Interviewer: The target is an Immunity protein 63 domain-containing protein from Clostridia: MQRNKSNEIARDIIRTAKETFNEKINNITLFNLTDEPYKMFSIKCTIYNYFVLVFNYDRGHFGCNIVCGDDAIALPNDREWDNDCDFAAFWKNVDEQIRLRIPDKYLQAYGWL

The starting minibinder is: MSKTMIVKVKINGKEREFEVPIPKEGEAYTSFNVKSLDDGLKVEASVYVDSDGYITLVFVQSLETGELAEKKINEKIN

This is the structural model for those sequences.
Amino acid sequence: MQRNKSNEIARDIIRTAKETFNEKINNITLFNLTDEPYKMFSIKCTIYNYFVLVFNYDRGHFGCNIVCGDDAIALPNDREWDNDCDFAAFWKNVDEQIRLRIPDKYLQAYGWL
Amino acid sequence: MSKTMIVKVKINGKEREFEVPIPKEGEAYTSFNVKSLDDGLKVEASVYVDSDGYITLVFVQSLETGELAEKKINEKIN
Repeated sequence: MQRNKSNEIARDIIRTAKETFNEKINNITLFNLTDEPYKMFSIKCTIYNYFVLVFNYDRGHFGCNIVCGDDAIALPNDREWDNDCDFAAFWKNVDEQIRLRIPDKYLQAYGWL
Repeated sequence: MSKTMIVKVKINGKEREFEVPIPKEGEAYTSFNVKSLDDGLKVEASVYVDSDGYITLVFVQSLETGELAEKKINEKIN
């Protein structure tokens, strides 16, 4: 029984992100996917046509960063993976953090405020 | 140096063609918004790549209706 392969975990996280963000998320790329020697992967996406995010998963630890050129801004939402992980709550927290960093005028122009 | 492929699926009542970005080496999945070439239907195109580097599935979802269509493929990246 190959439950919790990195691919399966990544697909759940992507599915939950799409359910949370709907049209506000696009340009999703899953990369560096491996099960050996450890379960690891990264997901890059665009949020609100405004920020590029990278979600990183490493041996049960995961979190999101905003990509700014060669730099990254870590969002304060790092999580330990477990069987009761609520990815919807995780993405909702990411959404709250992202919206704080987008001008209200921009969100209003797209009908997202 | 962006490479694309043409994907033909039946969605929203007729055959439509989409110019879909080809995943780069090392990418296991991509998802992009594209428009049909003939009438501009907006869709999300998702591309799945197996561990051997083959594109195995393209999944197309209409952004206007939510209808899903898929095309199974067996094409090597590069």

How does it sit?

Designer: Every structure and outcome here is computed, with nothing measured. The binder's third strand pairs with the target's backbone: Ala28 and Tyr29 hydrogen-bond to target Leu30, and Ser31 to target Asn27 and Ile28. From the binder's fourth strand, Glu44 forms a salt bridge with target Lys18, and Tyr48 rests against target Arg11.

Interviewer: Is changing the binder's glutamate 27 to leucine better, worse, or the same for binding?

Designer: Far worse, by prediction. Glu27 lies in a loop against target Thr29, and with leucine no reliable pose emerges. The site may need a polar side chain. The start remains our template, the design that substitutions build on.

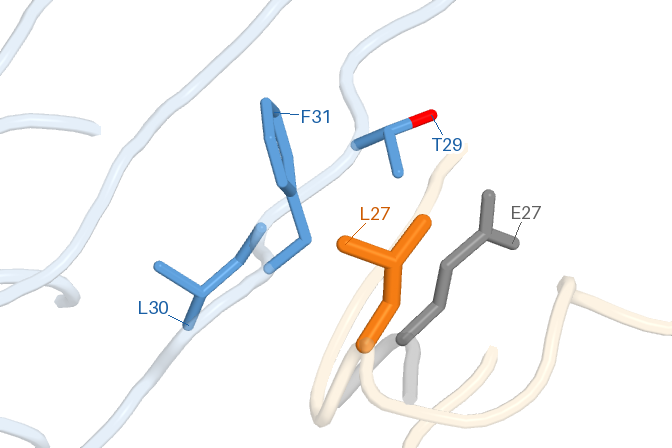
Glutamate 27 (gray) to leucine (orange), overlaid on the earlier pose, with target Thr29, Leu30 and Phe31 in blue. Here and below, any dashes link polar atoms that lie close in one sampled model; the discussion ignores those that don't recur across predictions.

Interviewer: Would phenylalanine 59 to glutamate strengthen the grip?

Designer: Yes, predicted binding improves, and this becomes the template. Neither residue, on the fifth strand, keeps contact with the target, so the contacts don't explain the gain.

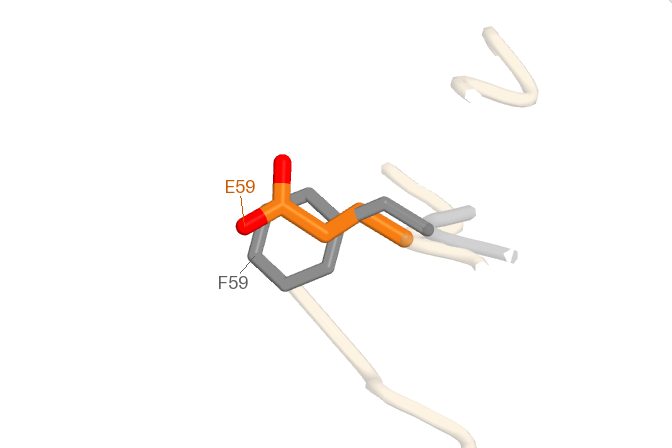
Phenylalanine 59 to glutamate, with no target residue near enough to draw.

Interviewer: Threonine 30 to valine with glutamine 61 to methionine: gain, loss, or wash?

Designer: A predicted loss. Thr30 grazes target Ile28 and Thr29, while valine settles against that threonine. Position 61 stays out of the interface. Both substitutions remove polar groups, but neither can be blamed alone.

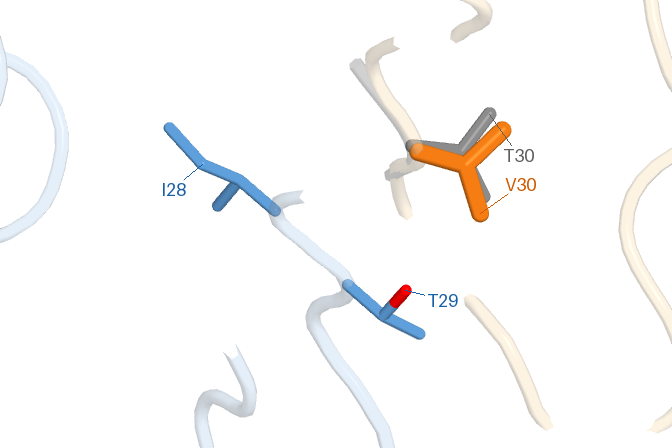
Threonine 30 to valine, beside target Ile28 and Thr29.

Interviewer: How does serine 46 to leucine with tyrosine 48 to phenylalanine compare with the template?

Designer: Far worse in the model, with no dependable placement. In the template, Ser46 brushes target Lys18 and Tyr48 meets target Arg11. Losing hydroxyls beside those charged residues may hurt, as may leucine's bulk.

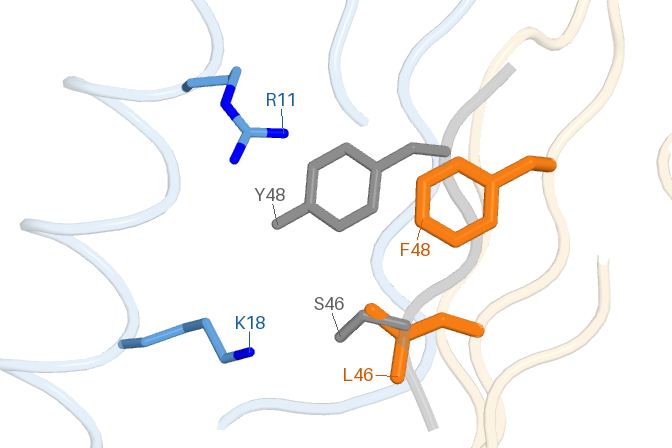
Serine 46 to leucine and tyrosine 48 to phenylalanine, with target Arg11 and Lys18.

Interviewer: Would serine 51 to aspartate tighten the hold?

Designer: No, predicted binding stays roughly where it was, so serine stays. This loop position makes no lasting target contact either way.

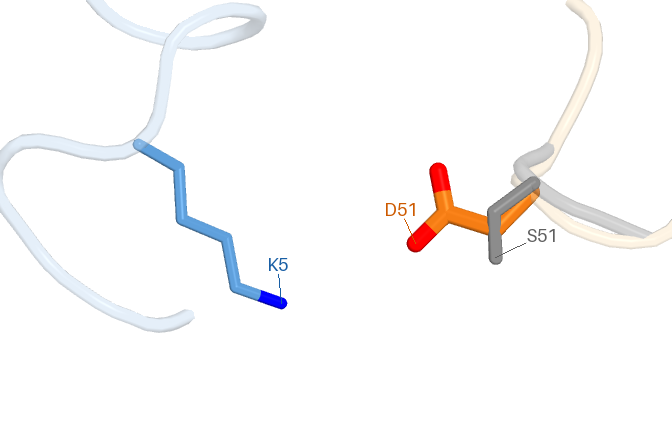
Serine 51 to aspartate, with target Lys5.

Interviewer: A quick check on leucine 63 to phenylalanine with glutamate 64 to lysine: gain, loss, or wash?

Designer: A predicted gain, and both enter the template. Unlike leucine, Phe63 reaches target Asn22 and Glu23, while position 64 remains unengaged. Binder Asn33 also gains hydrogen bonds to target Glu23, Ile25 and Asn26. The ring may help seat that target loop, though the substitutions arrive together.

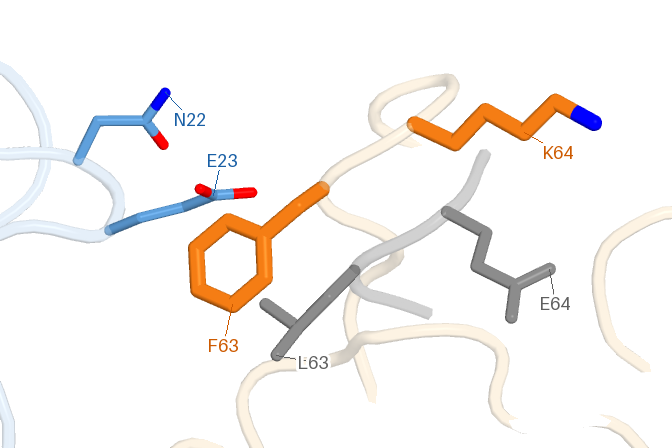
Leucine 63 to phenylalanine and glutamate 64 to lysine, with target Asn22 and Glu23.

Interviewer: Is asparagine 33 to glutamate better, worse, or the same?

Designer: Far worse, as computed. Asn33 hydrogen-bonds to the backbone of target Glu23 and Ile25, whereas glutamate holds no contact, and binder Phe63 disengages too. A carboxylate cannot donate hydrogen bonds, and target Glu23 may repel it.

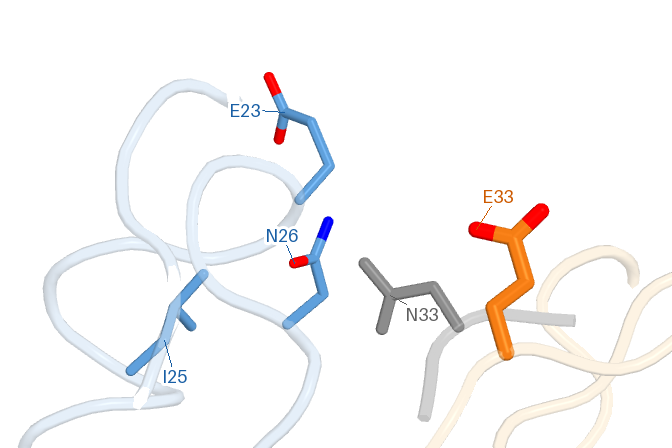
Asparagine 33 to glutamate, with target Glu23, Ile25 and Asn26.

Interviewer: Would tyrosine 29 to glycine with asparagine 33 to aspartate strengthen binding?

Designer: No, the predicted grip is far weaker and the pose uncertain. Tyr29 lies against target Arg11, Ile14, Ile28 and Leu30 and hydrogen-bonds to target Lys18. Glycine removes the ring and may loosen the strand, but another acid at position 33 could itself explain the loss.

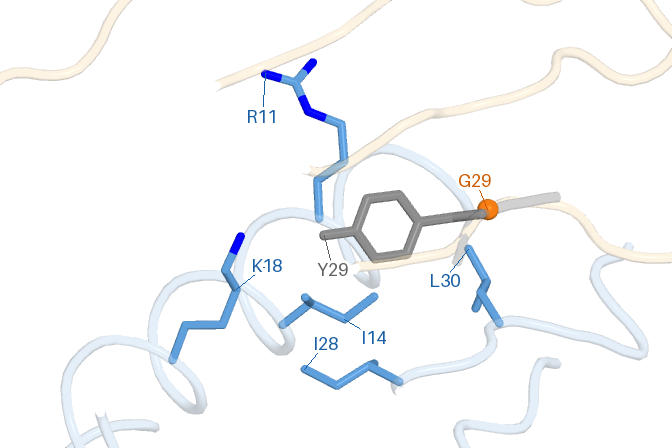
Tyrosine 29 to glycine, with target Arg11, Ile14, Lys18, Ile28 and Leu30.

Interviewer: Tyrosine 29 to histidine with serine 31 to leucine: gain, loss, or wash?

Designer: A large predicted loss, leaving no trustworthy pose. Both original residues pair with the target's backbone. Leucine may crowd the space by target Ile28, though histidine's share is unknown.

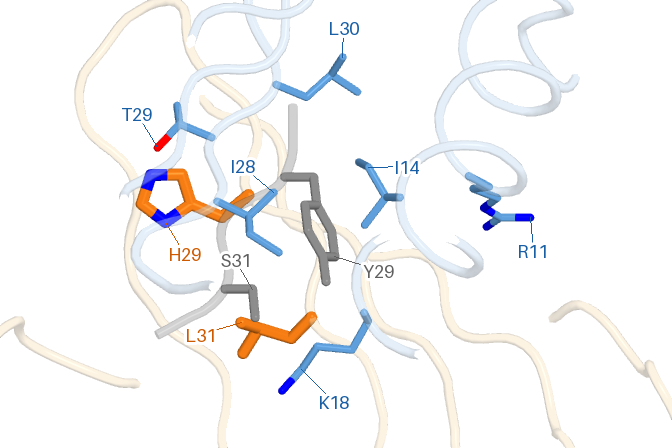
Tyrosine 29 to histidine and serine 31 to leucine, with target Ile14, Lys18, Ile28 and Leu30.

Interviewer: Does phenylalanine 32 to leucine come out better, worse, or the same?

Designer: Far worse, the model says. Phe32 leans on target Asn27, and leucine loses that contact. The binder shifts: Tyr29 and Ser31 lose their backbone pairing, while Ser51 meets target Leu33, Thr34 and Asp35. Position 32 may help keep the strand aligned.

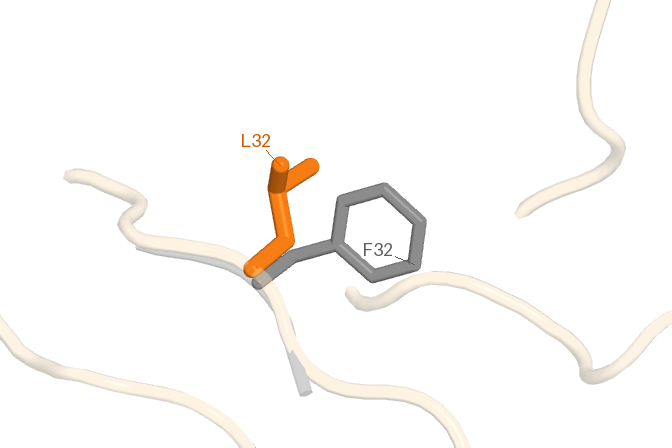
Phenylalanine 32 to leucine, with the old binder overlaid on the new pose and no target residue near enough to draw.

Interviewer: Would glutamate 27 to glutamine improve the grip?

Designer: No, expected binding is about level, and the template stands. Glutamine keeps the contact with target Thr29, suggesting that polarity matters here more than charge.

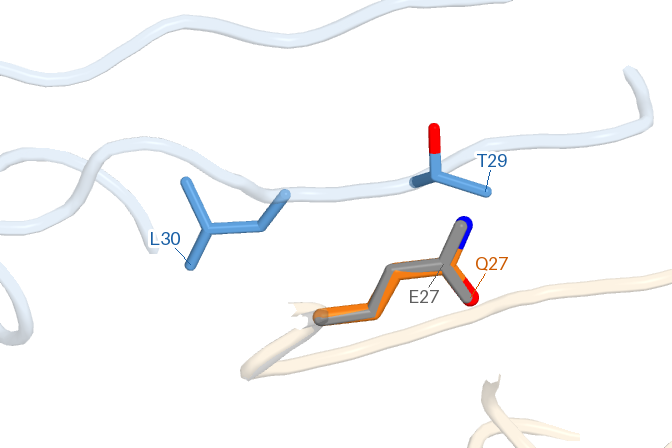
Glutamate 27 to glutamine, with target Thr29 and Leu30.

Interviewer: Glutamate 44 to aspartate, with phenylalanine 63 back to leucine: gain, loss, or wash?

Designer: A predicted wash, so neither is kept. Asp44 preserves the salt bridge to target Lys18. Leu63 lets go of target Asn22 and Glu23, and Asn33 loses its bonds to the target backbone. A new hydrogen bond from Ser31 to target Lys18 may compensate.

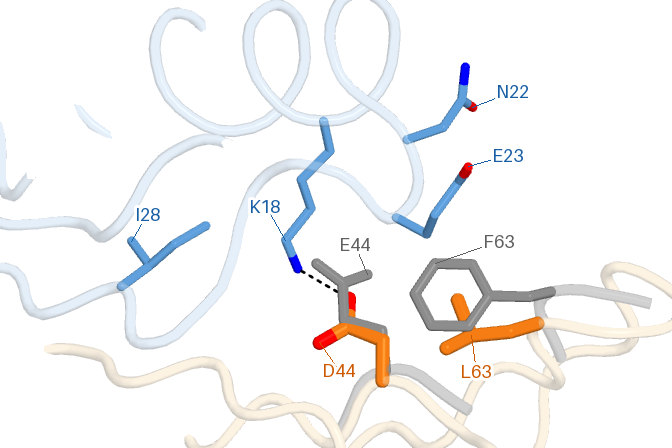
Glutamate 44 to aspartate and phenylalanine 63 to leucine, with target Lys18, Asn22 and Glu23.

Interviewer: Is the design with asparagine 33 to tryptophan and phenylalanine 63 to lysine better, worse, or the same?

Designer: About the same by prediction, leaving the template unchanged. Trp33 retains hydrogen bonds to target Ile25 and Asn26, and Lys63 forms a salt bridge with target Glu23, where phenylalanine only packed. Like asparagine, tryptophan can donate a hydrogen bond, which may explain its acceptance.

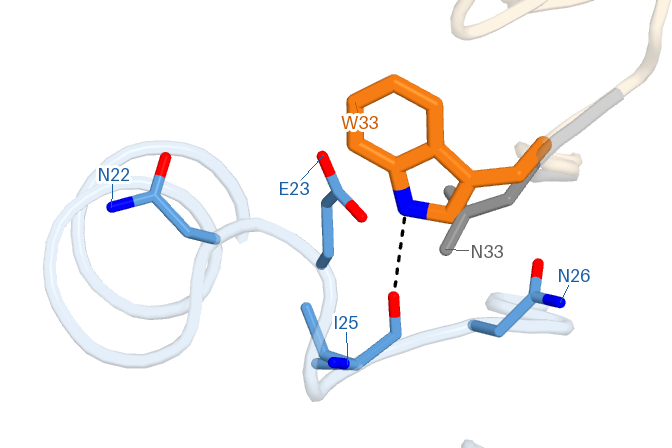
Asparagine 33 to tryptophan, with target Asn22, Glu23, Ile25 and Asn26.

Interviewer: Would glutamate 27 to aspartate with tyrosine 29 to aspartate strengthen the hold?

Designer: No, computed binding hardly moves, and neither is adopted. Asp27 still meets target Thr29. Asp29 gives up most of the ring's contacts but keeps the backbone bond to target Leu30, while Ser31 picks up target Lys18. Backbone pairing seems to matter more than the ring.

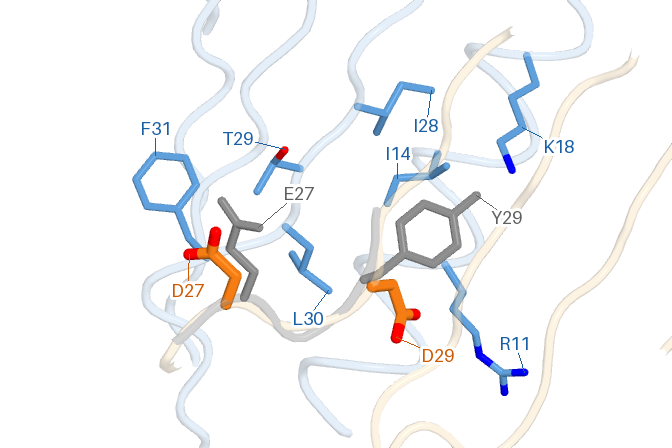
Glutamate 27 and tyrosine 29 each to aspartate, with target Ile14, Lys18, Thr29 and Leu30.

Interviewer: Glutamate 27 to tryptophan with glutamate 44 to methionine: gain, loss, or wash?

Designer: A large loss in the model, which cannot place the binder reliably. Methionine cannot keep the salt bridge to target Lys18, and tryptophan replaces the polar partner of target Thr29 with hydrophobic bulk. Either could be responsible.

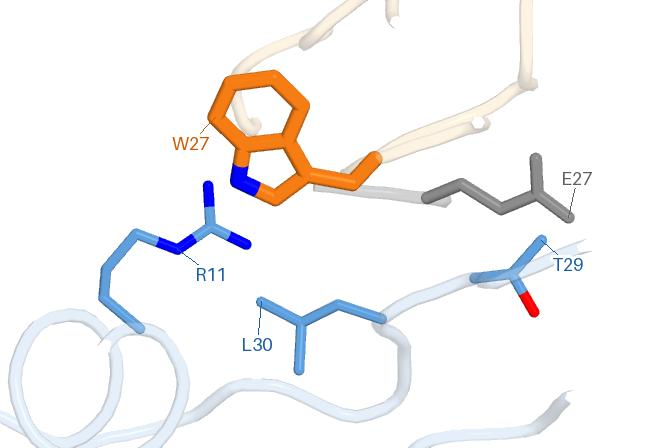
Glutamate 27 to tryptophan, overlaid on the earlier pose, with target Arg11, Thr29 and Leu30.

Interviewer: Is serine 31 to isoleucine better, worse, or the same?

Designer: Predicted to be far worse. Isoleucine keeps serine's backbone bond to target Ile28 but loses the one to target Asn27. Tyr29 releases target Lys18, and Asn33 loses its bonds to the target backbone. The branched side chain probably crowds the pairing.

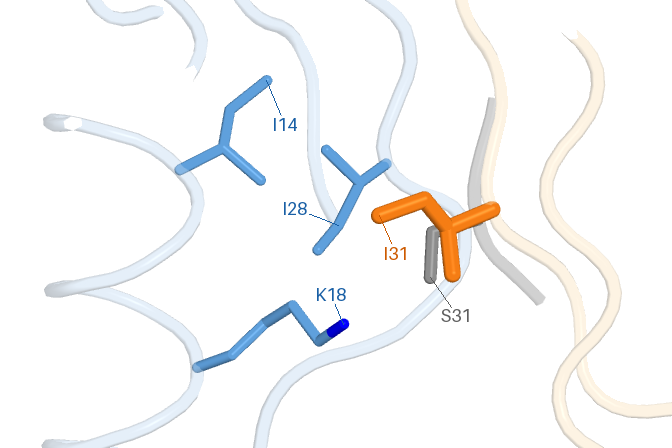
Serine 31 to isoleucine, with target Ile14, Lys18 and Ile28.

Interviewer: Would serine 2 to arginine with glutamate 44 to serine strengthen the grip?

Designer: Yes, modelled binding strengthens, and both join the template. Arg2 just grazes target Thr29, where serine had no steady contact. Ser44 trades the salt bridge with target Lys18 for a hydrogen bond, and Ser31 also bonds to that lysine. Small polar partners may suit it, but neither substitution is tested alone.

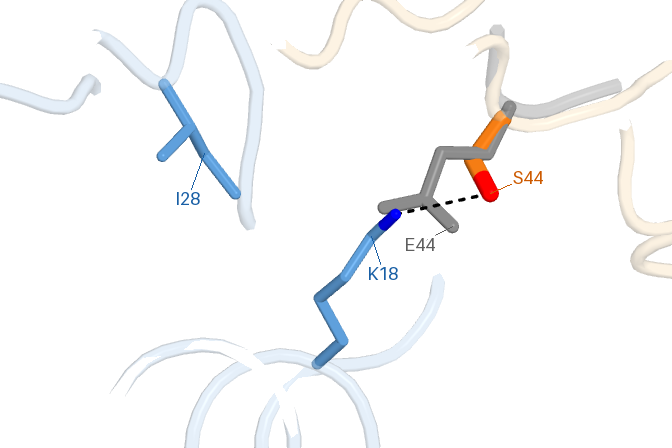
Glutamate 44 to serine, with target Lys18 and Ile28.

Interviewer: Phenylalanine 32 to threonine with serine 46 to aspartate: gain, loss, or wash?

Designer: A computed wash, so the template holds. Thr32 only skims target Asn26 and Asn27. Asp46 turns a hydrogen bond with target Lys18 into a salt bridge, while Tyr29 loses its bond to that lysine. Threonine may sustain the strand better than leucine, or the bridge may offset a loss.

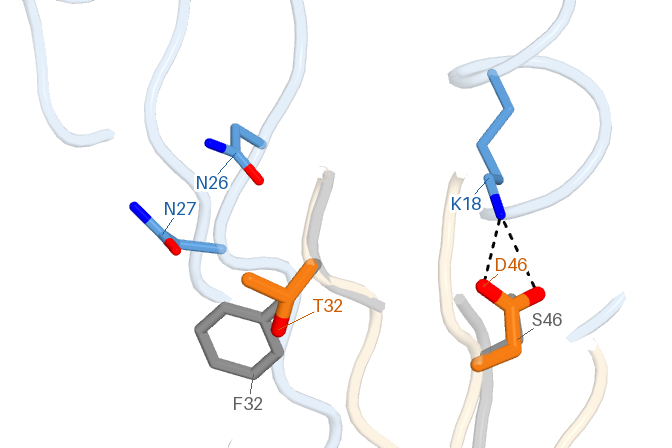
Phenylalanine 32 to threonine and serine 46 to aspartate, with target Lys18, Asn26 and Asn27.

Interviewer: Which design is best overall?

Designer: The one carrying Arg2, Ser44, Glu59, Phe63 and Lys64. It is predicted to bind far better than the start, with a confidently modelled interface. Its sequence is: MRKTMIVKVKINGKEREFEVPIPKEGEAYTSFNVKSLDDGLKVSASVYVDSDGYITLVEVQSFKTGELAEKKINEKIN

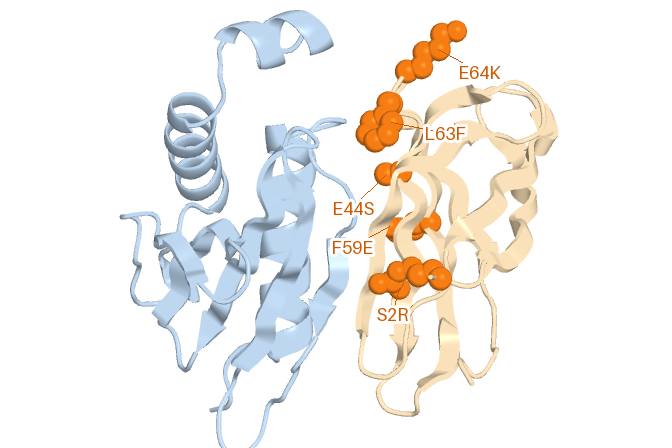
The final complex, with the target pale blue, the binder pale orange and side chains that differ from the start as orange spheres.

Interviewer: What does this target want from a binder?

Designer: The predictions favor a strand that pairs with target Asn27, Ile28 and Leu30 through binder positions 28, 29 and 31. They favor a small serine at 31, a polar residue at 27, and a hydrogen-bond donor at 33. Tyrosine at 29 and phenylalanine at 32 serve well, though aspartate and threonine, respectively, are tolerated in paired substitutions.

Around that strand, they favor small polar residues at 44 and 46 facing target Lys18, with Tyr48 against target Arg11. Phenylalanine or lysine at 63 can meet target Glu23, which also forms a salt bridge with binder Lys42 in the best design. They argue against hydrophobic residues at 27, bulk at 31, leucine at 32 and acids at 33.